# Recognition of a Lactococcus DUF4649 protein by a helical minibinder

The surface that the binder covers on this DUF4649 domain-containing protein from Lactococcus is part helix and part loop. One helix presents aromatic rings beside a small alanine, while the neighbouring loops offer acidic side chains, exposed backbone and a few nonpolar groups.

The target sequence, which may be one domain of the protein, is: MKITFKTLDGRTLNKEFIDANDFIRQQNLEIPAIDDSAKVVEVLIDEKSYDFTGNIADLYFKLNK

The starting minibinder, 88 residues long, is: QSSAYDFQAKIRAIFRRFMERVKNLGIDDYIKEAEAAISELKDLEKEIDENAEEFSPEELKAYKSVANAYISFLEEKLEEAKEKKKKQ

This is the structural model for those sequences.
């Protein structure tokens, strides 16, 4: 799983996770892997585009029902 | 004390405490804890609004959007719990 996101200061970054459960686990840490406020630019799950609009908190709750 | 990191950390702390508290609760206590967490998050959102001049417009929008994401999730869970209780 690869997430491309834009920080509040305007930088576009990406981070890779083993899968969606790994992303959820790392967001559950005391210091999350990606700030909740970052805007999602693109999400790849199994190298396929996952259609999503919102910030990282929105994505977290979408995937962690 | 009004840094952007502080508000996001406070949001996450409220949610994490809720998740820990509800692990072994019955439905009535779960509803009470969900209502309390929502109230805390709304109070925090009000604190952000009351300190709006400390943030850029972009920061203010982003932090309120994060708080609203957590509130919306909890409100959905609260409604689900109330529906379950109604059918007991």
């Amino acid at each position: 799983m690869k997430i491309t996101f834009k920080t509040l200061d305007g930088r576009t970054l990406n981070k890779e996770f083993i899968d969606a459960n790994d992303f959820i686990r790392q967001q559950n840490l005391e210091i999350p892997a990606i700030d909740d406020s970052a805007k999602v630019v693109e999400v790849l799950i199994d190298e396929k585009s996952y259609d999503f609009t919102g910030n990282i908190a929105d994505l977290y709750f979408k995937l962690n029902k | 004390q009004s840094s952007a990191y502080d508000f996001q950390a406070k949001i996450r702390a409220i949610f994490r405490r809720f998740m820990e508290r509800v692990k072994n609760l019955g439905i009535d206590d779960y509803i009470k804890e969900a209502e309390a967490a929502i109230s805390e998050l709304k109070d925090l959102e009000k604190e952000i609004d009351e300190n709006a001049e400390e943030f850029s417009p972009e920061e203010l929008k982003a932090y309120k959007s994060v708080a609203n994401a957590y509130i919306s999730f909890l409100e959905e869970k609260l409604e689900e719990a109330k529906e379950k209780k109604k059918k007991q």

The binder uses its first and third helices. On helix 1, Gln8 and Arg12 hydrogen-bond to the target's backbone, Phe15 meets target Phe61, and Arg16 lies against target Glu30. Helix 3 runs from target Leu8 past Asp36 and Ser37 to Phe61.

All structures here are models, and the effect of each swap on binding is computed rather than measured. Each mutant is made from the best design so far, called the parent, and compared with it.

## Helix 3 and the acidic loop

The first mutant combines Y70L and F73V, and predicted affinity falls sharply. In the parent, binder Tyr70 and Phe73 both rest against target Phe61, and Tyr70 also hydrogen-bonds to target Asp36. Smaller aliphatic side chains offer neither a hydroxyl nor a broad ring face, which may explain the loss. The mutant cannot be placed reliably on the target, however, so its contacts are unknown, and the two swaps cannot be judged separately.

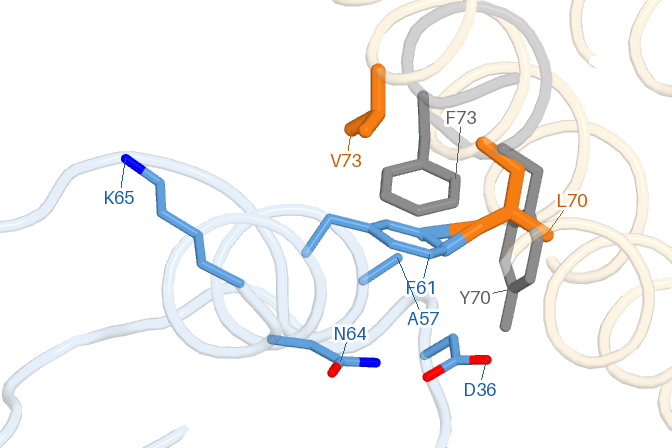
Y70L and F73V near target Asp36, Ala57 and Phe61, with old side chains in gray, new ones in orange and target residues in blue. Throughout, dashed lines are the polar contacts of just the one model drawn; the discussion ignores those that don't recur across predictions.

E58Q leaves predicted affinity about level. Binder position 58, on helix 3, only grazes target Leu8 as either glutamate or glutamine, so its charge probably matters little. Elsewhere, binder Arg16 loses its contact with target Glu30. The starting design remains the parent.

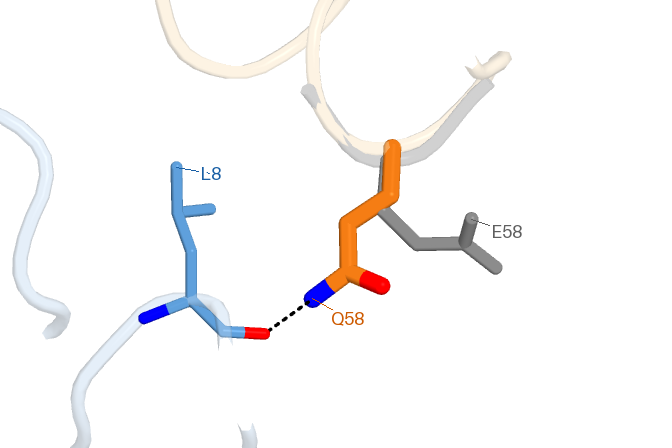
E58Q beside target Leu8.

Q8E with L74Y comes out ahead in the prediction. Binder Glu8 keeps the glutamine's hydrogen bonds to the backbone and side chain of target Ser37 and also bonds to the backbone of Asp36. A carboxylate is a good acceptor for backbone amides, which may offset its closeness to the negative charges of target Asp35 and Asp36. Binder Ser65 loses its hydrogen bond to target Asn55. Position 74 has no lasting target contact before or after, though an effect within the binder cannot be excluded. Both swaps pass into the new parent.

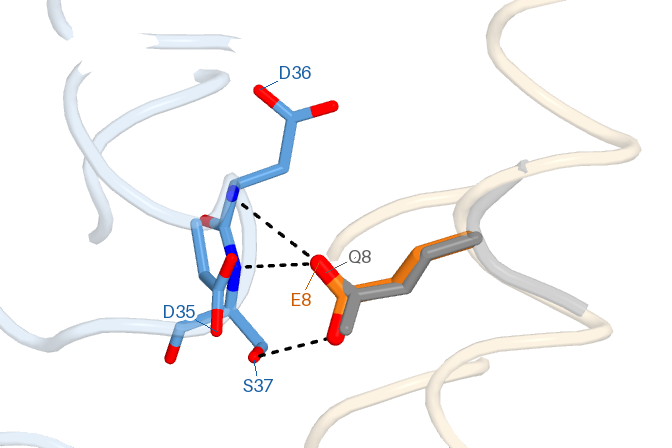
Q8E beside target Asp35, Asp36 and Ser37.

## Around the target's aromatic patch

Pairing F15R with E53S brings a large predicted loss. The parent's Phe15 lies against target Tyr60 and Phe61, whereas Arg15 forms a salt bridge with target Asp36 and a hydrogen bond to the backbone of Gln27. Meanwhile binder Arg12 loses its bonds to the backbone of target Gln27 and Leu29. The new arginine appears to compete with the existing one while abandoning the aromatic patch. Binder position 53, on helix 2, makes no steady target contact in either form.

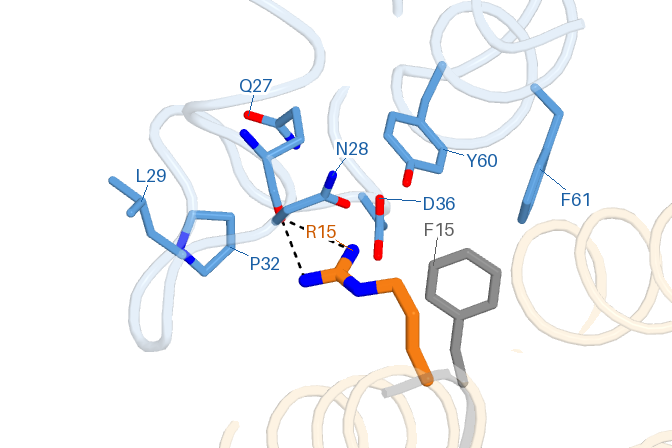
F15R among target Gln27, Leu29, Asp36, Tyr60 and Phe61.

F15R with E58V is also computed to be strongly unfavorable. Binder Val58 only brushes target Leu8, as the glutamate does. Arg15 again exchanges ring contacts for polar ones, and Arg12 again lets go of target Gln27 and Leu29. The repeated pattern suggests that a new salt bridge does not repay the packing and hydrogen bonds it displaces.

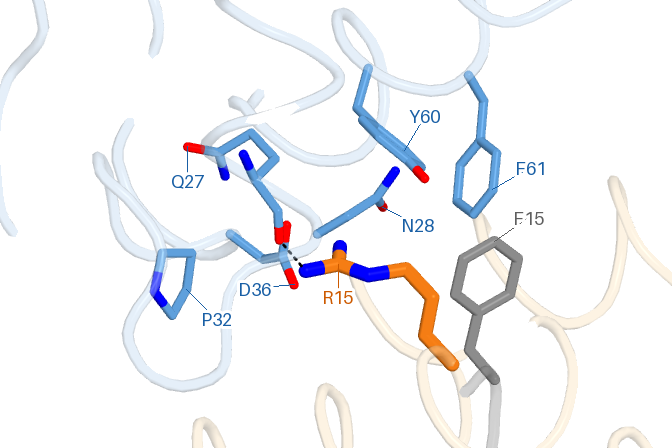
F15R with target Gln27, Pro32, Asp36, Tyr60 and Phe61.

The mutant carrying F15R and F73H ranks lower than the parent. Binder His73 keeps the phenylalanine's contact with target Phe61, while Arg15 and Arg12 rearrange as before. The predicted loss is clear but smaller than in the other F15R mutants, a difference that the contacts do not explain.

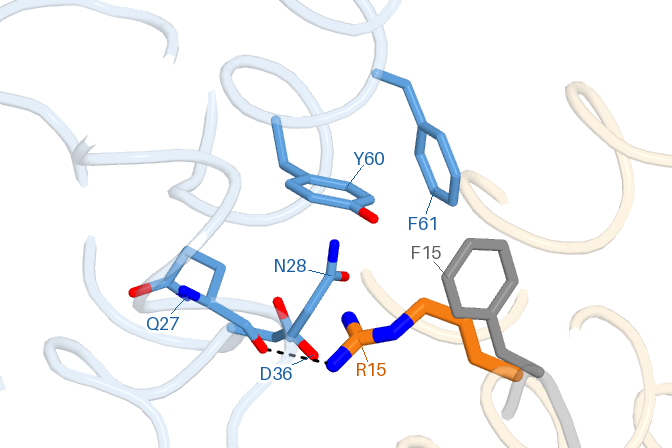
F15R near target Gln27, Asn28, Asp36, Tyr60 and Phe61.

With M19Q and F73H, predicted affinity falls steeply. Neither Met19 nor Gln19 of the binder holds a steady target contact, and His73 still touches target Phe61. Binder Arg16 even gains a hydrogen bond to the backbone of target Asn28, so the contacts give no evident cause. Both swaps make a nonpolar side chain more polar, which might weaken burial at the interface or within the binder.

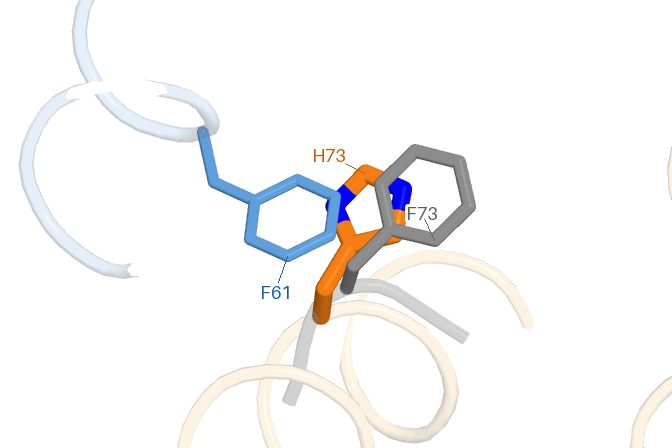
F73H against target Phe61.

## The Leu8 edge and the binder's amino terminus

Y63F together with V66I comes out far behind in the prediction. Binder Tyr63 leans on target Leu8, a contact that Phe63 does not maintain. Ile66 sits against target Asp36 and Ser37 as the valine does, but binder Glu8 loses its bond to the Ser37 backbone and binder Ala69 parts from target Ala57. Although binder Ser65 regains target Asn55, the bulkier isoleucine may disturb a close fit. The missing hydroxyl could equally be responsible.

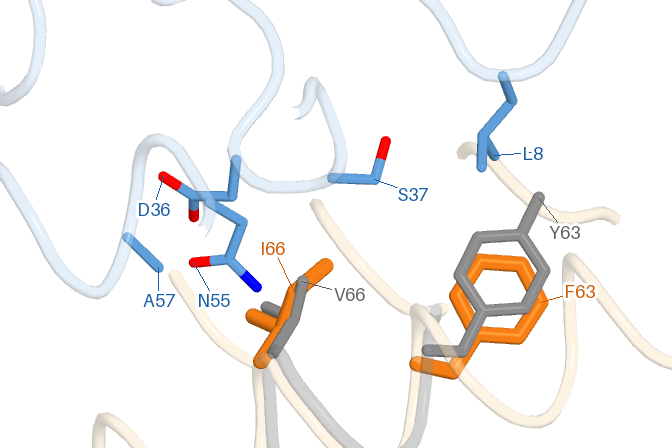
Y63F and V66I near target Leu8, Asp36, Ser37, Asn55 and Ala57.

Q1S yields a predicted gain. Neither glutamine nor serine at the binder's first position engages the target steadily, so the contacts do not account for it. The parent now carries Q1S, Q8E and L74Y.

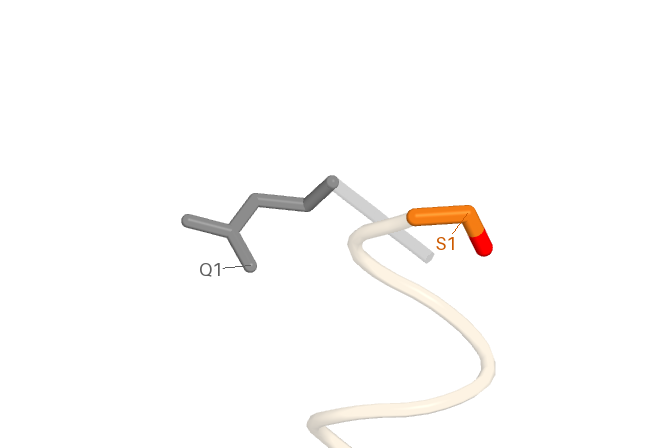
Q1S, with no target residue close enough to be drawn.

## Helix 1 opposite target Tyr60 and Asn28

With F15Y and R16F, predicted affinity rises. Binder Tyr15 preserves the ring contacts with target Tyr60 and Phe61 and adds a hydrogen bond to Tyr60. Where the parent's Arg16 only skims target Glu30, Phe16 settles against target Asn28. A hydroxyl added without sacrificing the ring and a flat surface for the asparagine are both plausible contributors, but their shares are unresolved. This mutant becomes the parent.

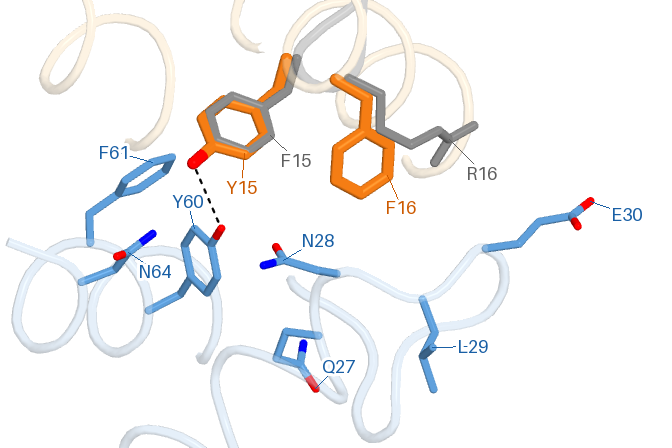
F15Y and R16F with target Asn28, Glu30, Tyr60 and Phe61.

Y15R combined with F16K ranks far lower. Binder Arg15 bonds to the backbone of target Gln27 and Lys16 forms a salt bridge with target Glu30, replacing the ring contacts with Tyr60, Phe61 and Asn28. Binder Arg12 also loses its bond to target Leu29. Complementary charge seems a poor substitute for aromatic packing here, even beside acidic loops.

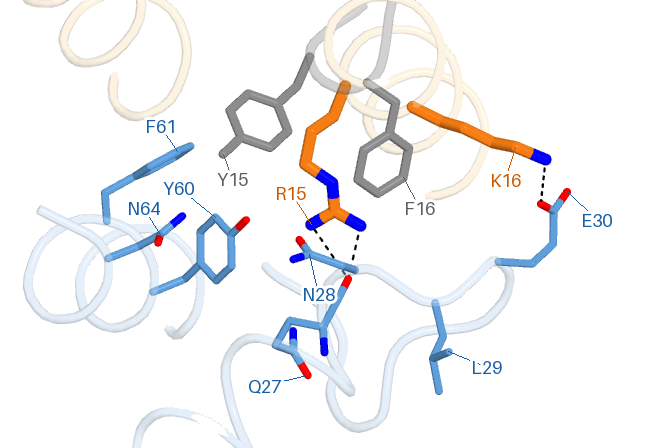
Y15R and F16K with target Gln27, Asn28, Glu30, Tyr60 and Phe61.

F16K with M19Q gives a large predicted loss. Binder Lys16 trades the ring's contact with target Asn28 for a hydrogen bond to the backbone of Leu29, while Arg12 loses its bonds to the backbone of target Leu29 and Glu30. The lysine may be competing for the same loop. Binder position 19 still has no steady target contact, so any effect there is probably indirect.

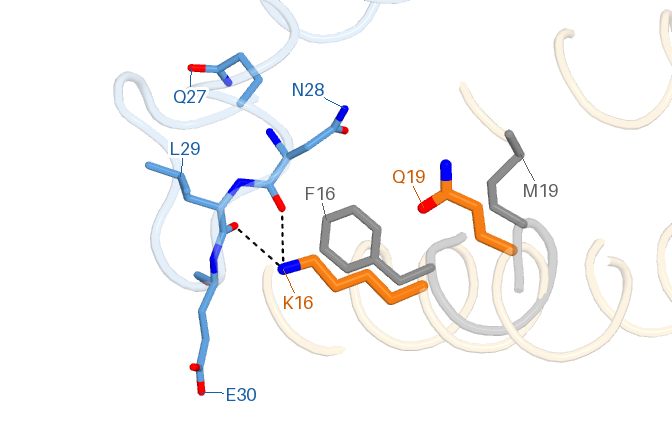
F16K and M19Q near target Gln27, Asn28, Leu29 and Glu30.

F16K with F73H is computed to be unfavorable, though less severely. Here binder Lys16 stays against target Asn28 and bonds to the backbone of Asn28 and Leu29, and Arg12 keeps its bonds, which may soften the loss. His73 still meets target Phe61, but binder Tyr15 loses its hydrogen bond to target Tyr60, and binder Tyr70 its packing against target Asp36.

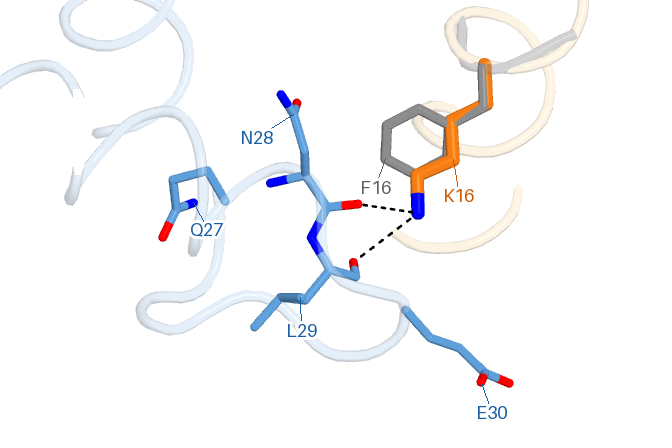
F16K beside target Gln27, Asn28, Leu29 and Glu30.

When F16K accompanies E58V, predicted affinity falls far below the parent's. Binder Val58 remains at the fringe of target Leu8. Lys16 takes the backbone of target Leu29, and Arg12 exchanges its bonds to Leu29 and Glu30 for a salt bridge with target Asp36. That ion pair apparently fails to make up for what is lost.

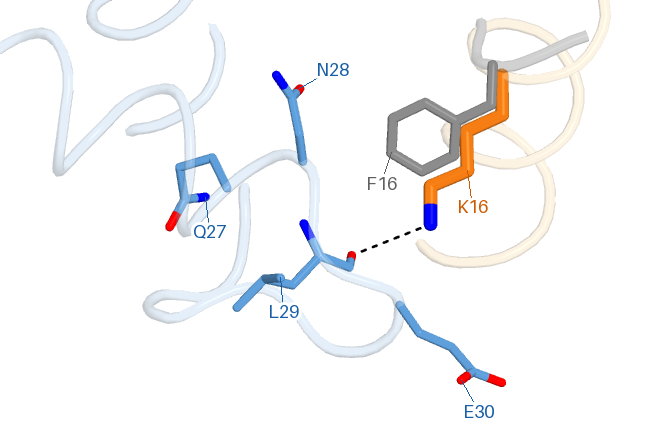
F16K and the target segment from Gln27 to Glu30.

Y15R plus F73H comes out far behind in the prediction. Binder Arg15 leaves the aromatic patch, pairs with target Asp36, and bonds to the backbone of Gln27 and Leu29, the very partners that Arg12 loses. Binder Phe16 shifts from target Asn28 to Glu30, while His73 stays on target Phe61. Competition between the arginines again fits the result.

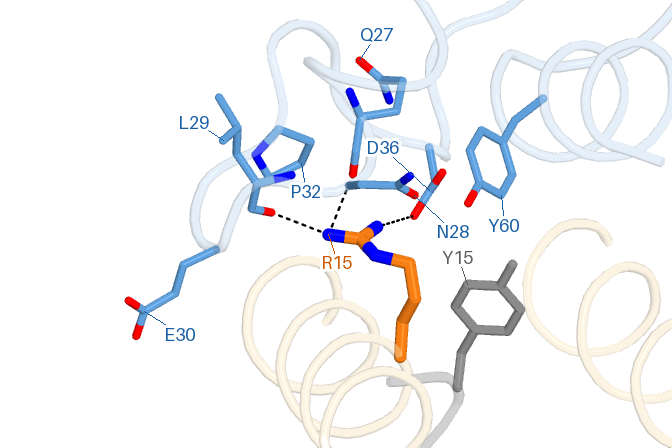
Y15R among target Gln27, Leu29, Asp36 and Tyr60.

F16K with N68R is computed to be strongly unfavorable. Binder position 68 has no steady target contact as either residue. Lys16 gives up target Asn28 for the backbone of Leu29, and Arg12 loses its bond to the backbone of target Glu30 while gaining a salt bridge with Asp36. F16K is never tested alone, but its presence in so many predicted losses suggests that the ring at position 16 matters. The parent is retained.

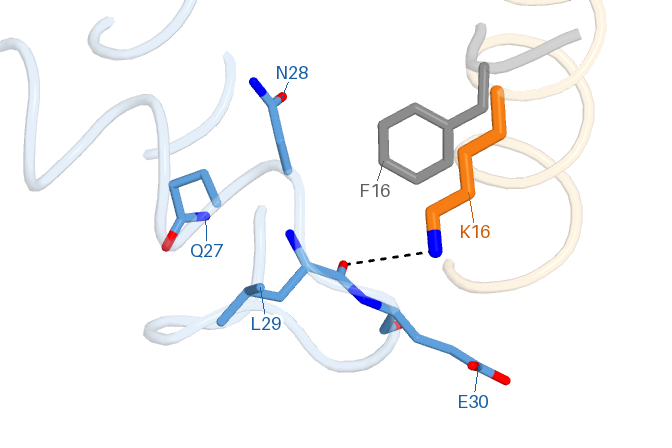
F16K facing target Gln27, Asn28, Leu29 and Glu30.

## The interface as a whole

The best design carries Q1S, Q8E, F15Y, R16F and L74Y. It ranks far higher than the starting design, and its interface is modelled with confidence.

Its sequence is: SSSAYDFEAKIRAIYFRFMERVKNLGIDDYIKEAEAAISELKDLEKEIDENAEEFSPEELKAYKSVANAYISFYEEKLEEAKEKKKKQ

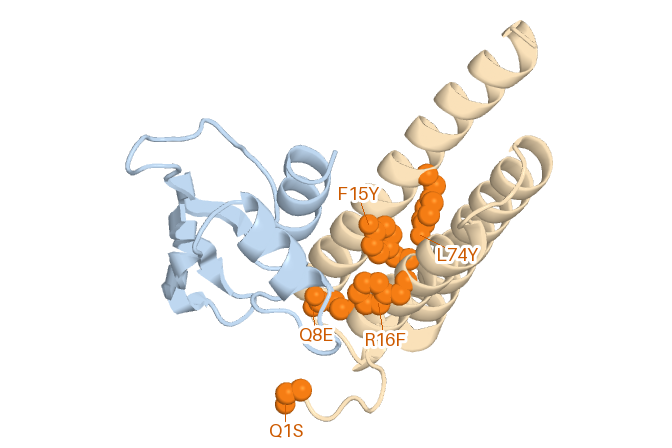
The final complex, with the target in pale blue, the binder in pale orange and side chains that differ from the start as orange spheres.

The predictions favor a binder that covers target Tyr60 and Phe61 with aromatic rings. Binder Tyr15 and Tyr70 combine that packing with hydrogen bonds to target Tyr60 and Asp36 respectively. Phe73 completes the cluster, and Phe16 extends the covered surface to target Asn28. Along the target's loops, the favored design places a hydrogen-bond acceptor, Glu8, at Asp36 and Ser37, and a long donor, Arg12, on the backbone of Gln27, Leu29 and Glu30. Helix 3 keeps compact side chains at Ala62, Val66 and Ala69, with Tyr63 against target Leu8.

The predictions disfavor mutants with arginine at binder position 15 or lysine at 16, which give up a ring and usually disturb Arg12. They also disfavor smaller aliphatic residues at 70 and 73, the Y63F and V66I pair, and mutants containing His73 or Gln19. All of these cautions rest on paired swaps. Taken together, the predictions favor adding polar contacts where the aromatic packing and existing backbone hydrogen bonds are preserved.